# A minibinder against galectin, one side chain at a time

The starting design was a 71-residue helical minibinder with a short C-terminal strand, set against the β-sandwich of a vertebrate galectin.

Target sequence: MANNRRRDLGSLRRSNCRAGRSNRPGDLSPSENHDNKEHSASILAVPFSGNIKNGLRVGMKITIMGIVDKNPDSFTVSLTCGDWTTADVAFNMAALFGPRAILRNTMLSGSWGKEESTLPYFPFTLDQPFRLEIACEHQRFKVSVDGHLIFDFCHRVQSVSLINTLKIKGSVTITKIC

Starting binder: MTIEEFMRRKLREFLANSPNDPDAARELKAEAERYARDRGLPPGRRAHMRRLAQYLQWYLEYPDSDLIREN

All structures and effects on binding described here were predicted by computation, and none was measured.

Binder helix 1 laid Leu11 on the target's Ile67 and Leu15 on its Thr175, while Arg8 formed a salt bridge with target Asp127. Binder Tyr55, Trp58 and Tyr59 in helix 3, with Tyr62 just beyond, covered the sheet around target Met65. The tail paired through its backbone with target Ser49, Asn51 and Lys53, and tucked binder Ile68 among hydrophobic side chains.

Each mutant was made from the incumbent, the best design at that point, and compared with it.

## 1. Y55F and Y59M

Together, Y55F and Y59M in helix 3 were predicted to improve binding, and the mutant became the incumbent. Phe55 gave up the hydrogen bond to target Thr175 and packed against it instead, staying on Met65 and Pro129. Met59 kept the backbone hydrogen bond to target Lys176. Less polar side chains may have suited this largely apolar patch, though neither mutation was tested alone.

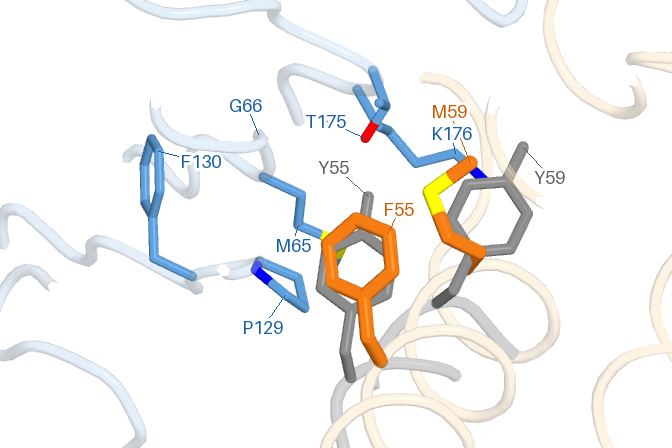
Y55F and Y59M beside target Met65, Pro129, Thr175 and Lys176, with old side chains gray, new ones orange and target residues blue. Throughout, dashed lines are the polar contacts of just the one model drawn; the text counts only contacts that most of the models share.

## 2. R69N and E70D

With R69N and E70D in its strand, the binder was predicted to bind more weakly, so neither was kept. Asn69 preserved the backbone pairing with target Asn51, but Asp70 lost the glutamate's contact with target Phe48, and the binder moved. Aspartate, one methylene shorter, perhaps could not reach the ring.

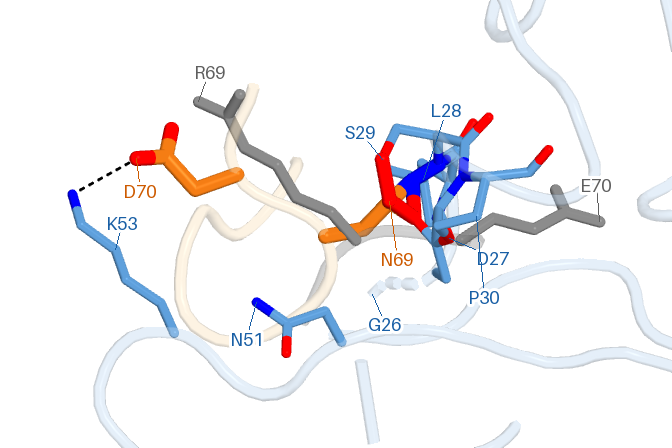
R69N and E70D near target Pro30, Asn51 and Lys53, with the old binder superposed on the new pose.

## 3. Y62L and E70L

The pair Y62L and E70L was predicted to destabilize the complex and was dropped. In the loop after helix 3, Leu62 still touched target Met65 and Cys178, but lost the tyrosine's contact with Thr63 and its hydrogen bond to Arg131. Leu70 stayed on target Phe48. The binder also resettled, breaking a salt bridge from its Arg12 to target Asp127, so no single cause stood out.

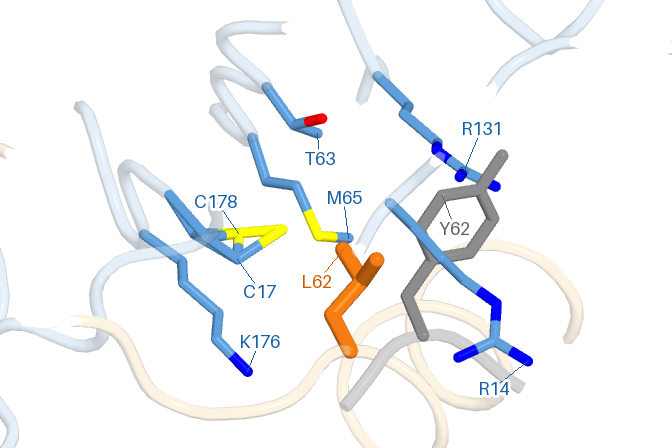
Y62L among target Thr63, Met65, Arg131, Lys176 and Cys178.

## 4. H48Q

H48Q, in helix 3, left predicted binding essentially unchanged, and the incumbent stood. The histidine had hydrogen-bonded to target Gln128, which the glutamine only grazed. In the adjusted pose binder Arg8 bonded to that residue instead, possibly making up the difference.

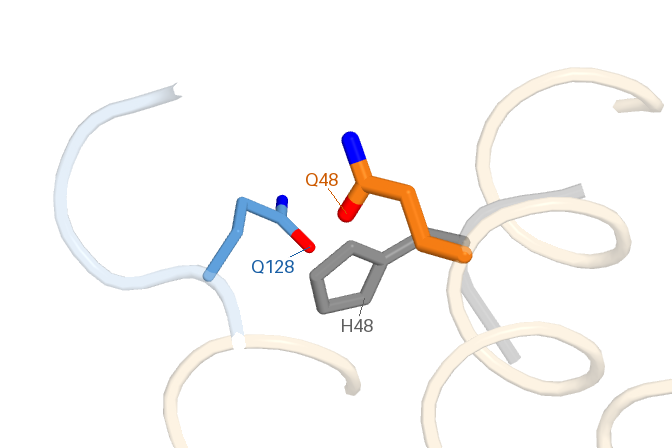
H48Q next to target Gln128.

## 5. A16L and I68Y

Combining A16L in helix 1 with I68Y in the strand was predicted to impair binding severely, and both were discarded. No reliable placement of this mutant emerged. Beforehand, Ala16 had made no lasting contact, whereas Ile68 had sat among target Phe48, Ile52, Ile62 and Ile177. A bulky phenol plausibly did not fit that pocket, although Leu16 may have contributed.

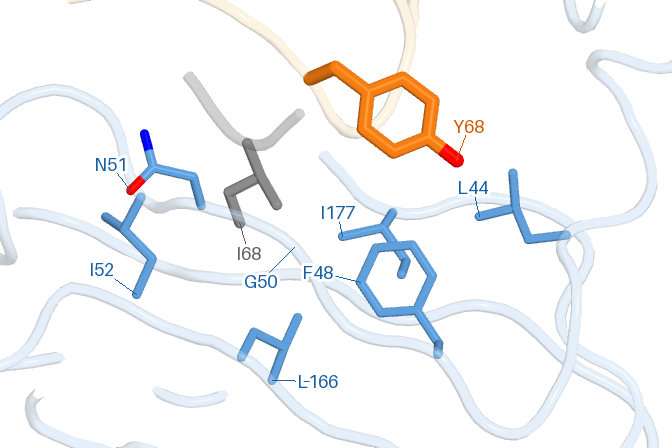
I68Y laid onto the earlier design's pose, among target Phe48, Ile52, Leu166 and Ile177.

## 6. I68L

The I68L mutant was predicted to bind more weakly, so isoleucine stayed. Leucine held on to target Ile52 and Ile177 and reached Leu166, but came away from Phe48, Gly50 and Ile62 as the binder shifted. Since the two side chains are isomers, the pocket seemed to select for shape as well as hydrophobicity.

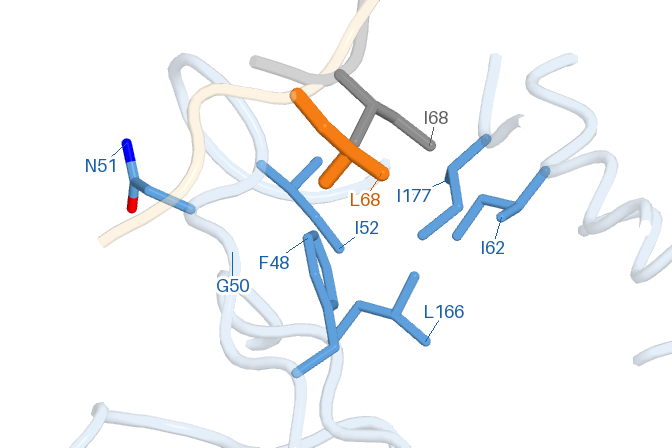
I68L surrounded by target Phe48, Gly50, Ile52, Ile62, Leu166 and Ile177.

## 7. L15A

L15A, in helix 1, was predicted to stabilize the complex greatly and was carried forward. The leucine had pressed on target Ile43 and Thr175, while the alanine merely brushed Ile67, Thr173 and Thr175. Because the pose changed too, the larger side chain had probably been propping the binder away from a better fit. A residue can make contacts and still be in the way.

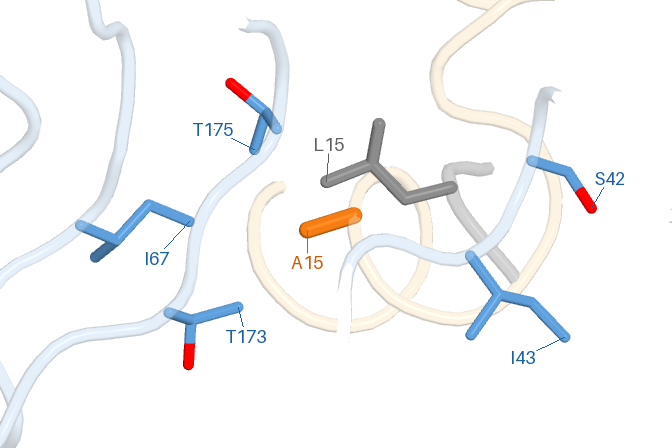
L15A facing target Ile43, Ile67, Thr173 and Thr175.

## 8. F55Q and I68N

Introducing F55Q and I68N was predicted to impair binding drastically, and the mutant was set aside with no trustworthy pose. Phe55 had covered target Met65, Pro129 and Phe130, and Ile68 had filled the pocket beside target Phe48. Amides are costly to bury without hydrogen-bond partners, which could have mattered at either site.

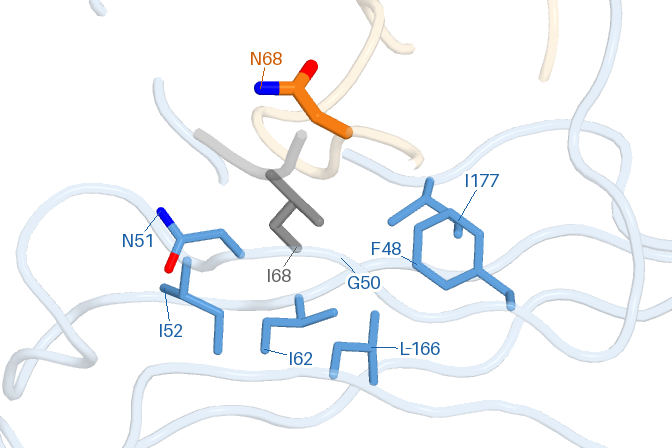
I68N superposed on the earlier design's pose, with target Phe48, Ile52, Ile62, Leu166 and Ile177.

## 9. F55I

With F55I alone, the binder was predicted to bind far more weakly, and phenylalanine was retained. Isoleucine still reached target Pro129 and Phe130 but lost Met65, and in the altered pose binder Tyr62 no longer lay against target Arg131. The flat ring appeared necessary to span this patch. A β-branched residue is also less comfortable in a helix.

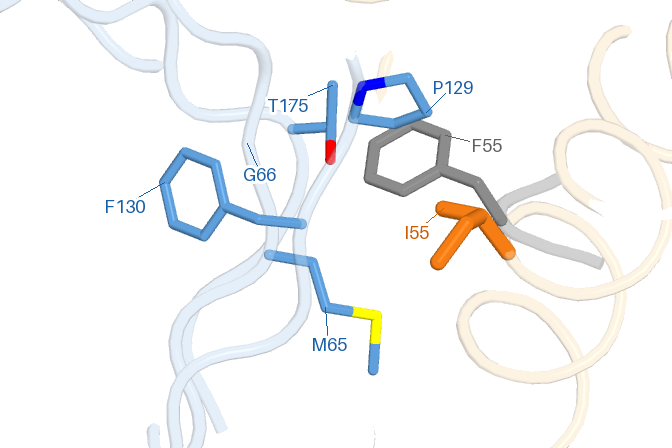
F55I over target Met65, Gly66, Pro129, Phe130 and Thr175.

## 10. D66E and R69E

D66E in the loop and R69E in the strand made no appreciable difference to predicted binding and were not adopted. Either acid at position 66 only skimmed target Lys53, and Glu69 paired with target Asn51 just as arginine had. That bond used the backbone, which probably explained why a charge reversal was tolerated.

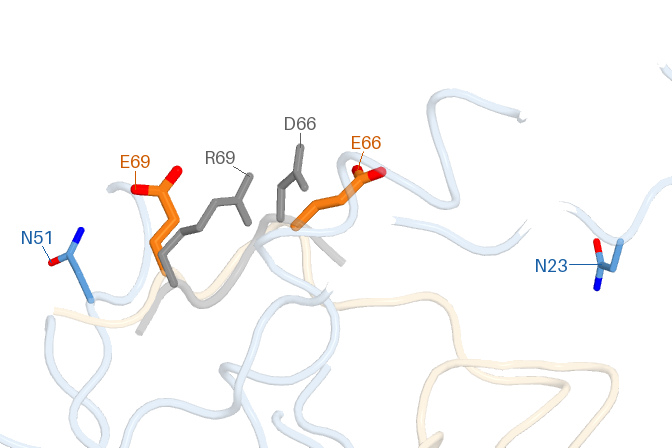
D66E and R69E, shown with target Asn23 and Asn51.

## 11. R45S and E70P

The mutant carrying R45S and E70P was predicted to bind more tightly and took over as the incumbent. Position 45, in helix 3, had no persistent target contact before or after. Pro70 kept target Phe48 and added Ile43, and the repositioned binder gained a salt bridge from its Asp66 to target Lys53. Proline may have offered an apolar surface while stiffening the tail, but its share could not be separated from the serine's.

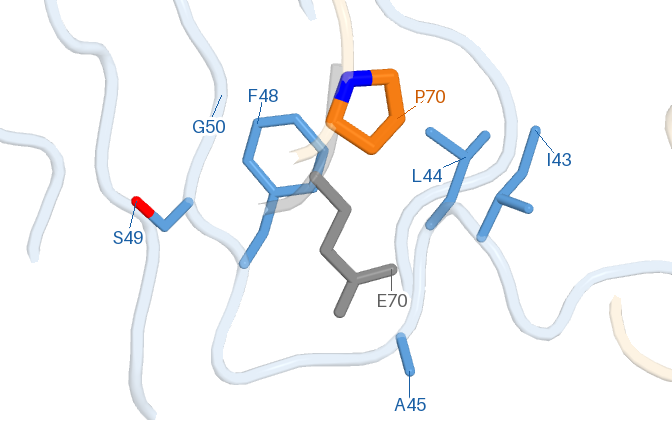
E70P alongside target Ile43, Phe48 and Ser49.

## 12. N71Q

Predicted binding was about the same after N71Q at the binder's C terminus, so asparagine remained. Glutamine reproduced the backbone and side-chain hydrogen bonds to target Ser49 and the packing against Gly50. Its extra reach to target Asn51 brought no evident benefit.

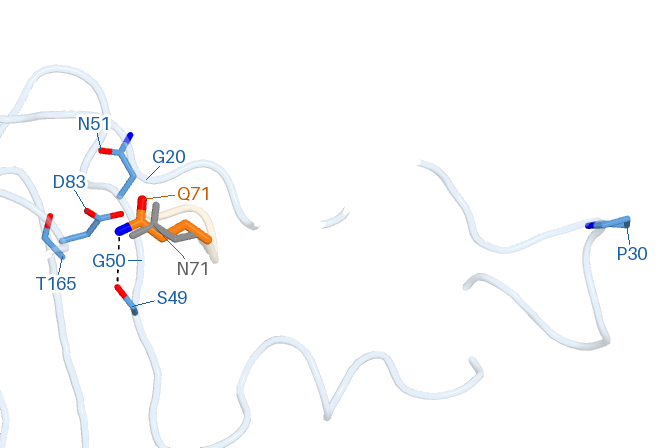
N71Q near target Ser49, Gly50, Asn51 and Asp83.

## 13. M59S

M59S was predicted to destabilize the complex and was not kept. Serine maintained the backbone hydrogen bond to target Lys176 and still touched Met65, but the methionine's packing against Thr175 and Lys176 disappeared and the binder moved. This part of helix 3 seemed to need a side chain long enough to lie across the target strand.

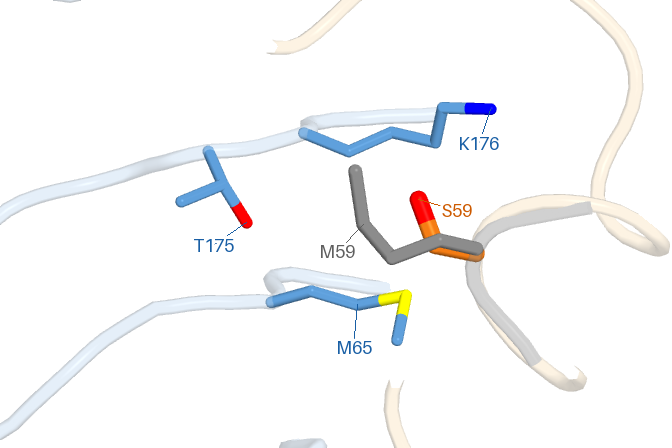
M59S opposite target Met65, Thr175 and Lys176.

## 14. Y62D

The loop mutation Y62D was predicted to be roughly neutral for binding, leaving the incumbent in place. Tyrosine had packed on target Thr63 and Met65 and hydrogen-bonded to Arg131 and Glu133. Aspartate exchanged these for a salt bridge with Arg131, while keeping the target's Cys178 and the backbone bond to its Lys176. The charge pair may have repaid the lost packing, an option leucine had lacked.

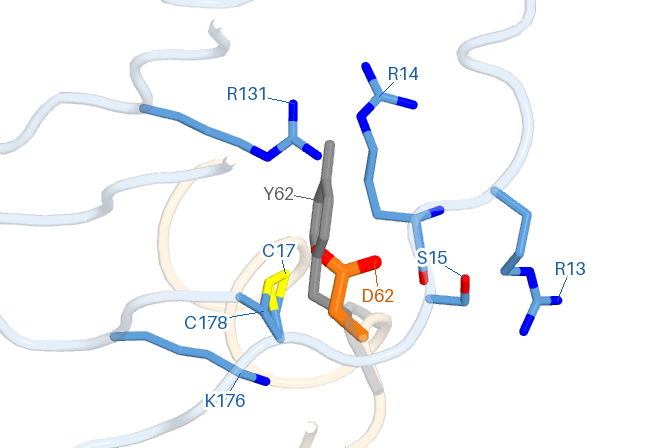
Y62D near target Arg131, Lys176 and Cys178, with the old binder laid onto the new pose.

## 15. I3A

I3A, early in helix 1, had little effect on predicted binding and was not carried forward. Neither side chain engaged the target steadily. The pose drifted, separating binder Arg12 from target Ile67 and binder Asp66 from target Lys53, which suggested that those contacts counted for little.

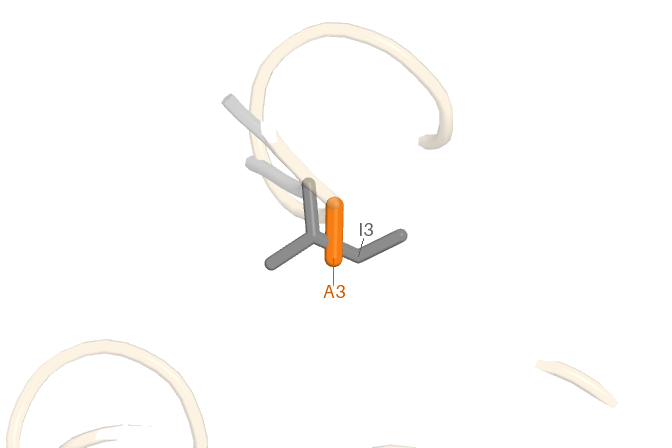
I3A with the old binder superposed on the new pose and no target residue close enough to draw.

## 16. R12E and A16L

In helix 1, R12E with A16L was predicted to impair binding sharply, and the mutant was rejected. Arg12 had lain on target Ile67, bonded to the Val68 backbone and formed a salt bridge with Asp127. Glu12 lost all of that and touched target Thr173, while Leu16 settled against target Ala41. Repulsion from Asp127 was a reasonable explanation, but A16L had also been present in mutant 5 and could not be cleared.

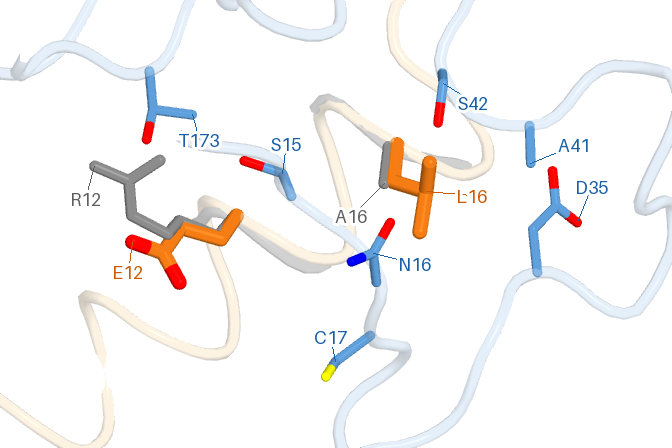
R12E and A16L near target Ala41, Ser42 and Thr173, with the old binder overlaid on the new pose.

## 17. W58E and N71L

A binder bearing W58E and N71L was predicted to bind more weakly, and the incumbent held. In helix 3, Glu58 formed a salt bridge with target Arg131 but gave up the indole's packing on Met65, Arg131 and Asp146. Leu71 kept the backbone pairing with target Ser49 but lost the side-chain hydrogen bond. Either loss could have mattered, as could the shift that broke binder Met59's backbone bond to target Lys176.

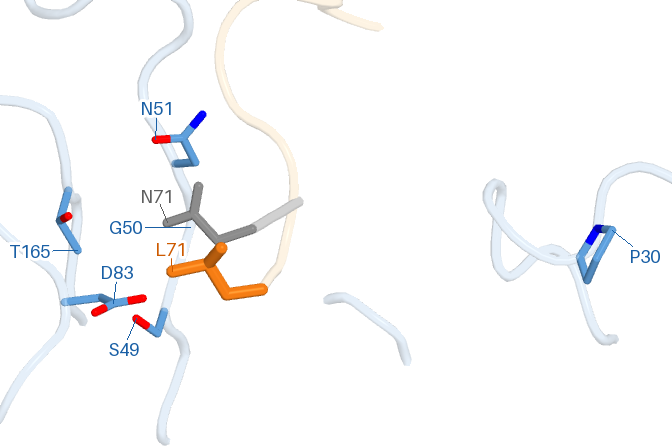
N71L beside target Ser49, Gly50, Asn51 and Asp83.

## 18. R51V and N71D

R51V together with N71D was predicted to destabilize the complex profoundly, and neither was retained. The mutant could not be placed with confidence. Arg51, in helix 3, had had no regular target partner, whereas Asn71 had bonded to target Ser49. Valine may have weakened the helix, or the added charge disturbed the tail, but the contacts did not explain so large an effect.

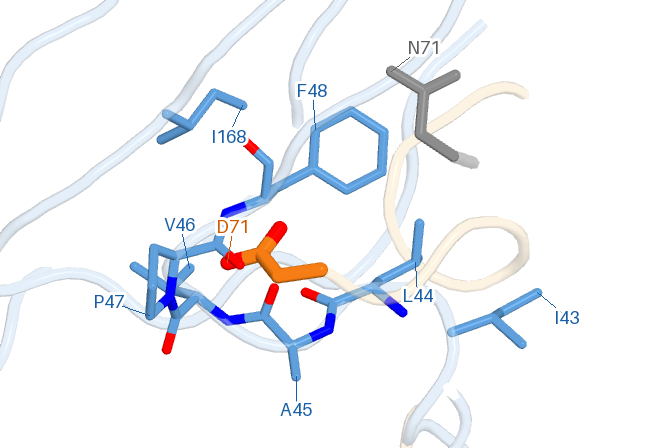
N71D laid onto the earlier design's pose, with target Ile43, Val46, Pro47, Phe48 and Ile168.

## The final design and what this target wants

The best design overall was mutant 11, which carried L15A, R45S, Y55F, Y59M and E70P. It was predicted to bind far more tightly than the start, through a confidently modelled interface.

Final binder: MTIEEFMRRKLREFAANSPNDPDAARELKAEAERYARDRGLPPGSRAHMRRLAQFLQWMLEYPDSDLIRPN

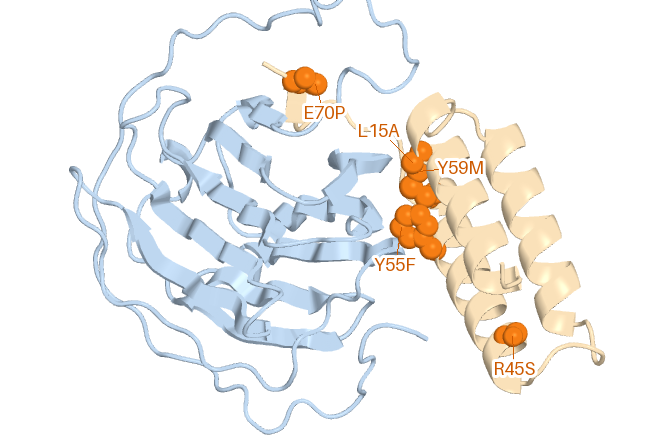
The whole final complex, with the target pale blue, the binder pale orange and side chains that differ from the start as orange spheres.

The predictions favored two hydrophobic anchors of particular shape: phenylalanine at binder position 55, across target Met65, Pro129 and Phe130, and isoleucine at 68, in the pocket lined by target Phe48, Ile52 and Ile177. Even an apolar substitute fared worse at each. They also favored a small alanine at 15 and methionine over serine at 59.

On the weaker evidence of paired mutations, they favored binder Arg12 facing target Asp127, Trp58 on the sheet, Pro70 against target Phe48, and a neutral amide at 71 for target Ser49. Binder position 62 accepted tyrosine or aspartate, both of which engaged target Arg131, while positions 3, 48, 66 and 69 tolerated at least one replacement. The changes to avoid, by these predictions, were bulk at 15, a short polar residue at 59, a reshaped or polar side chain at either anchor, and probably an acid at 12.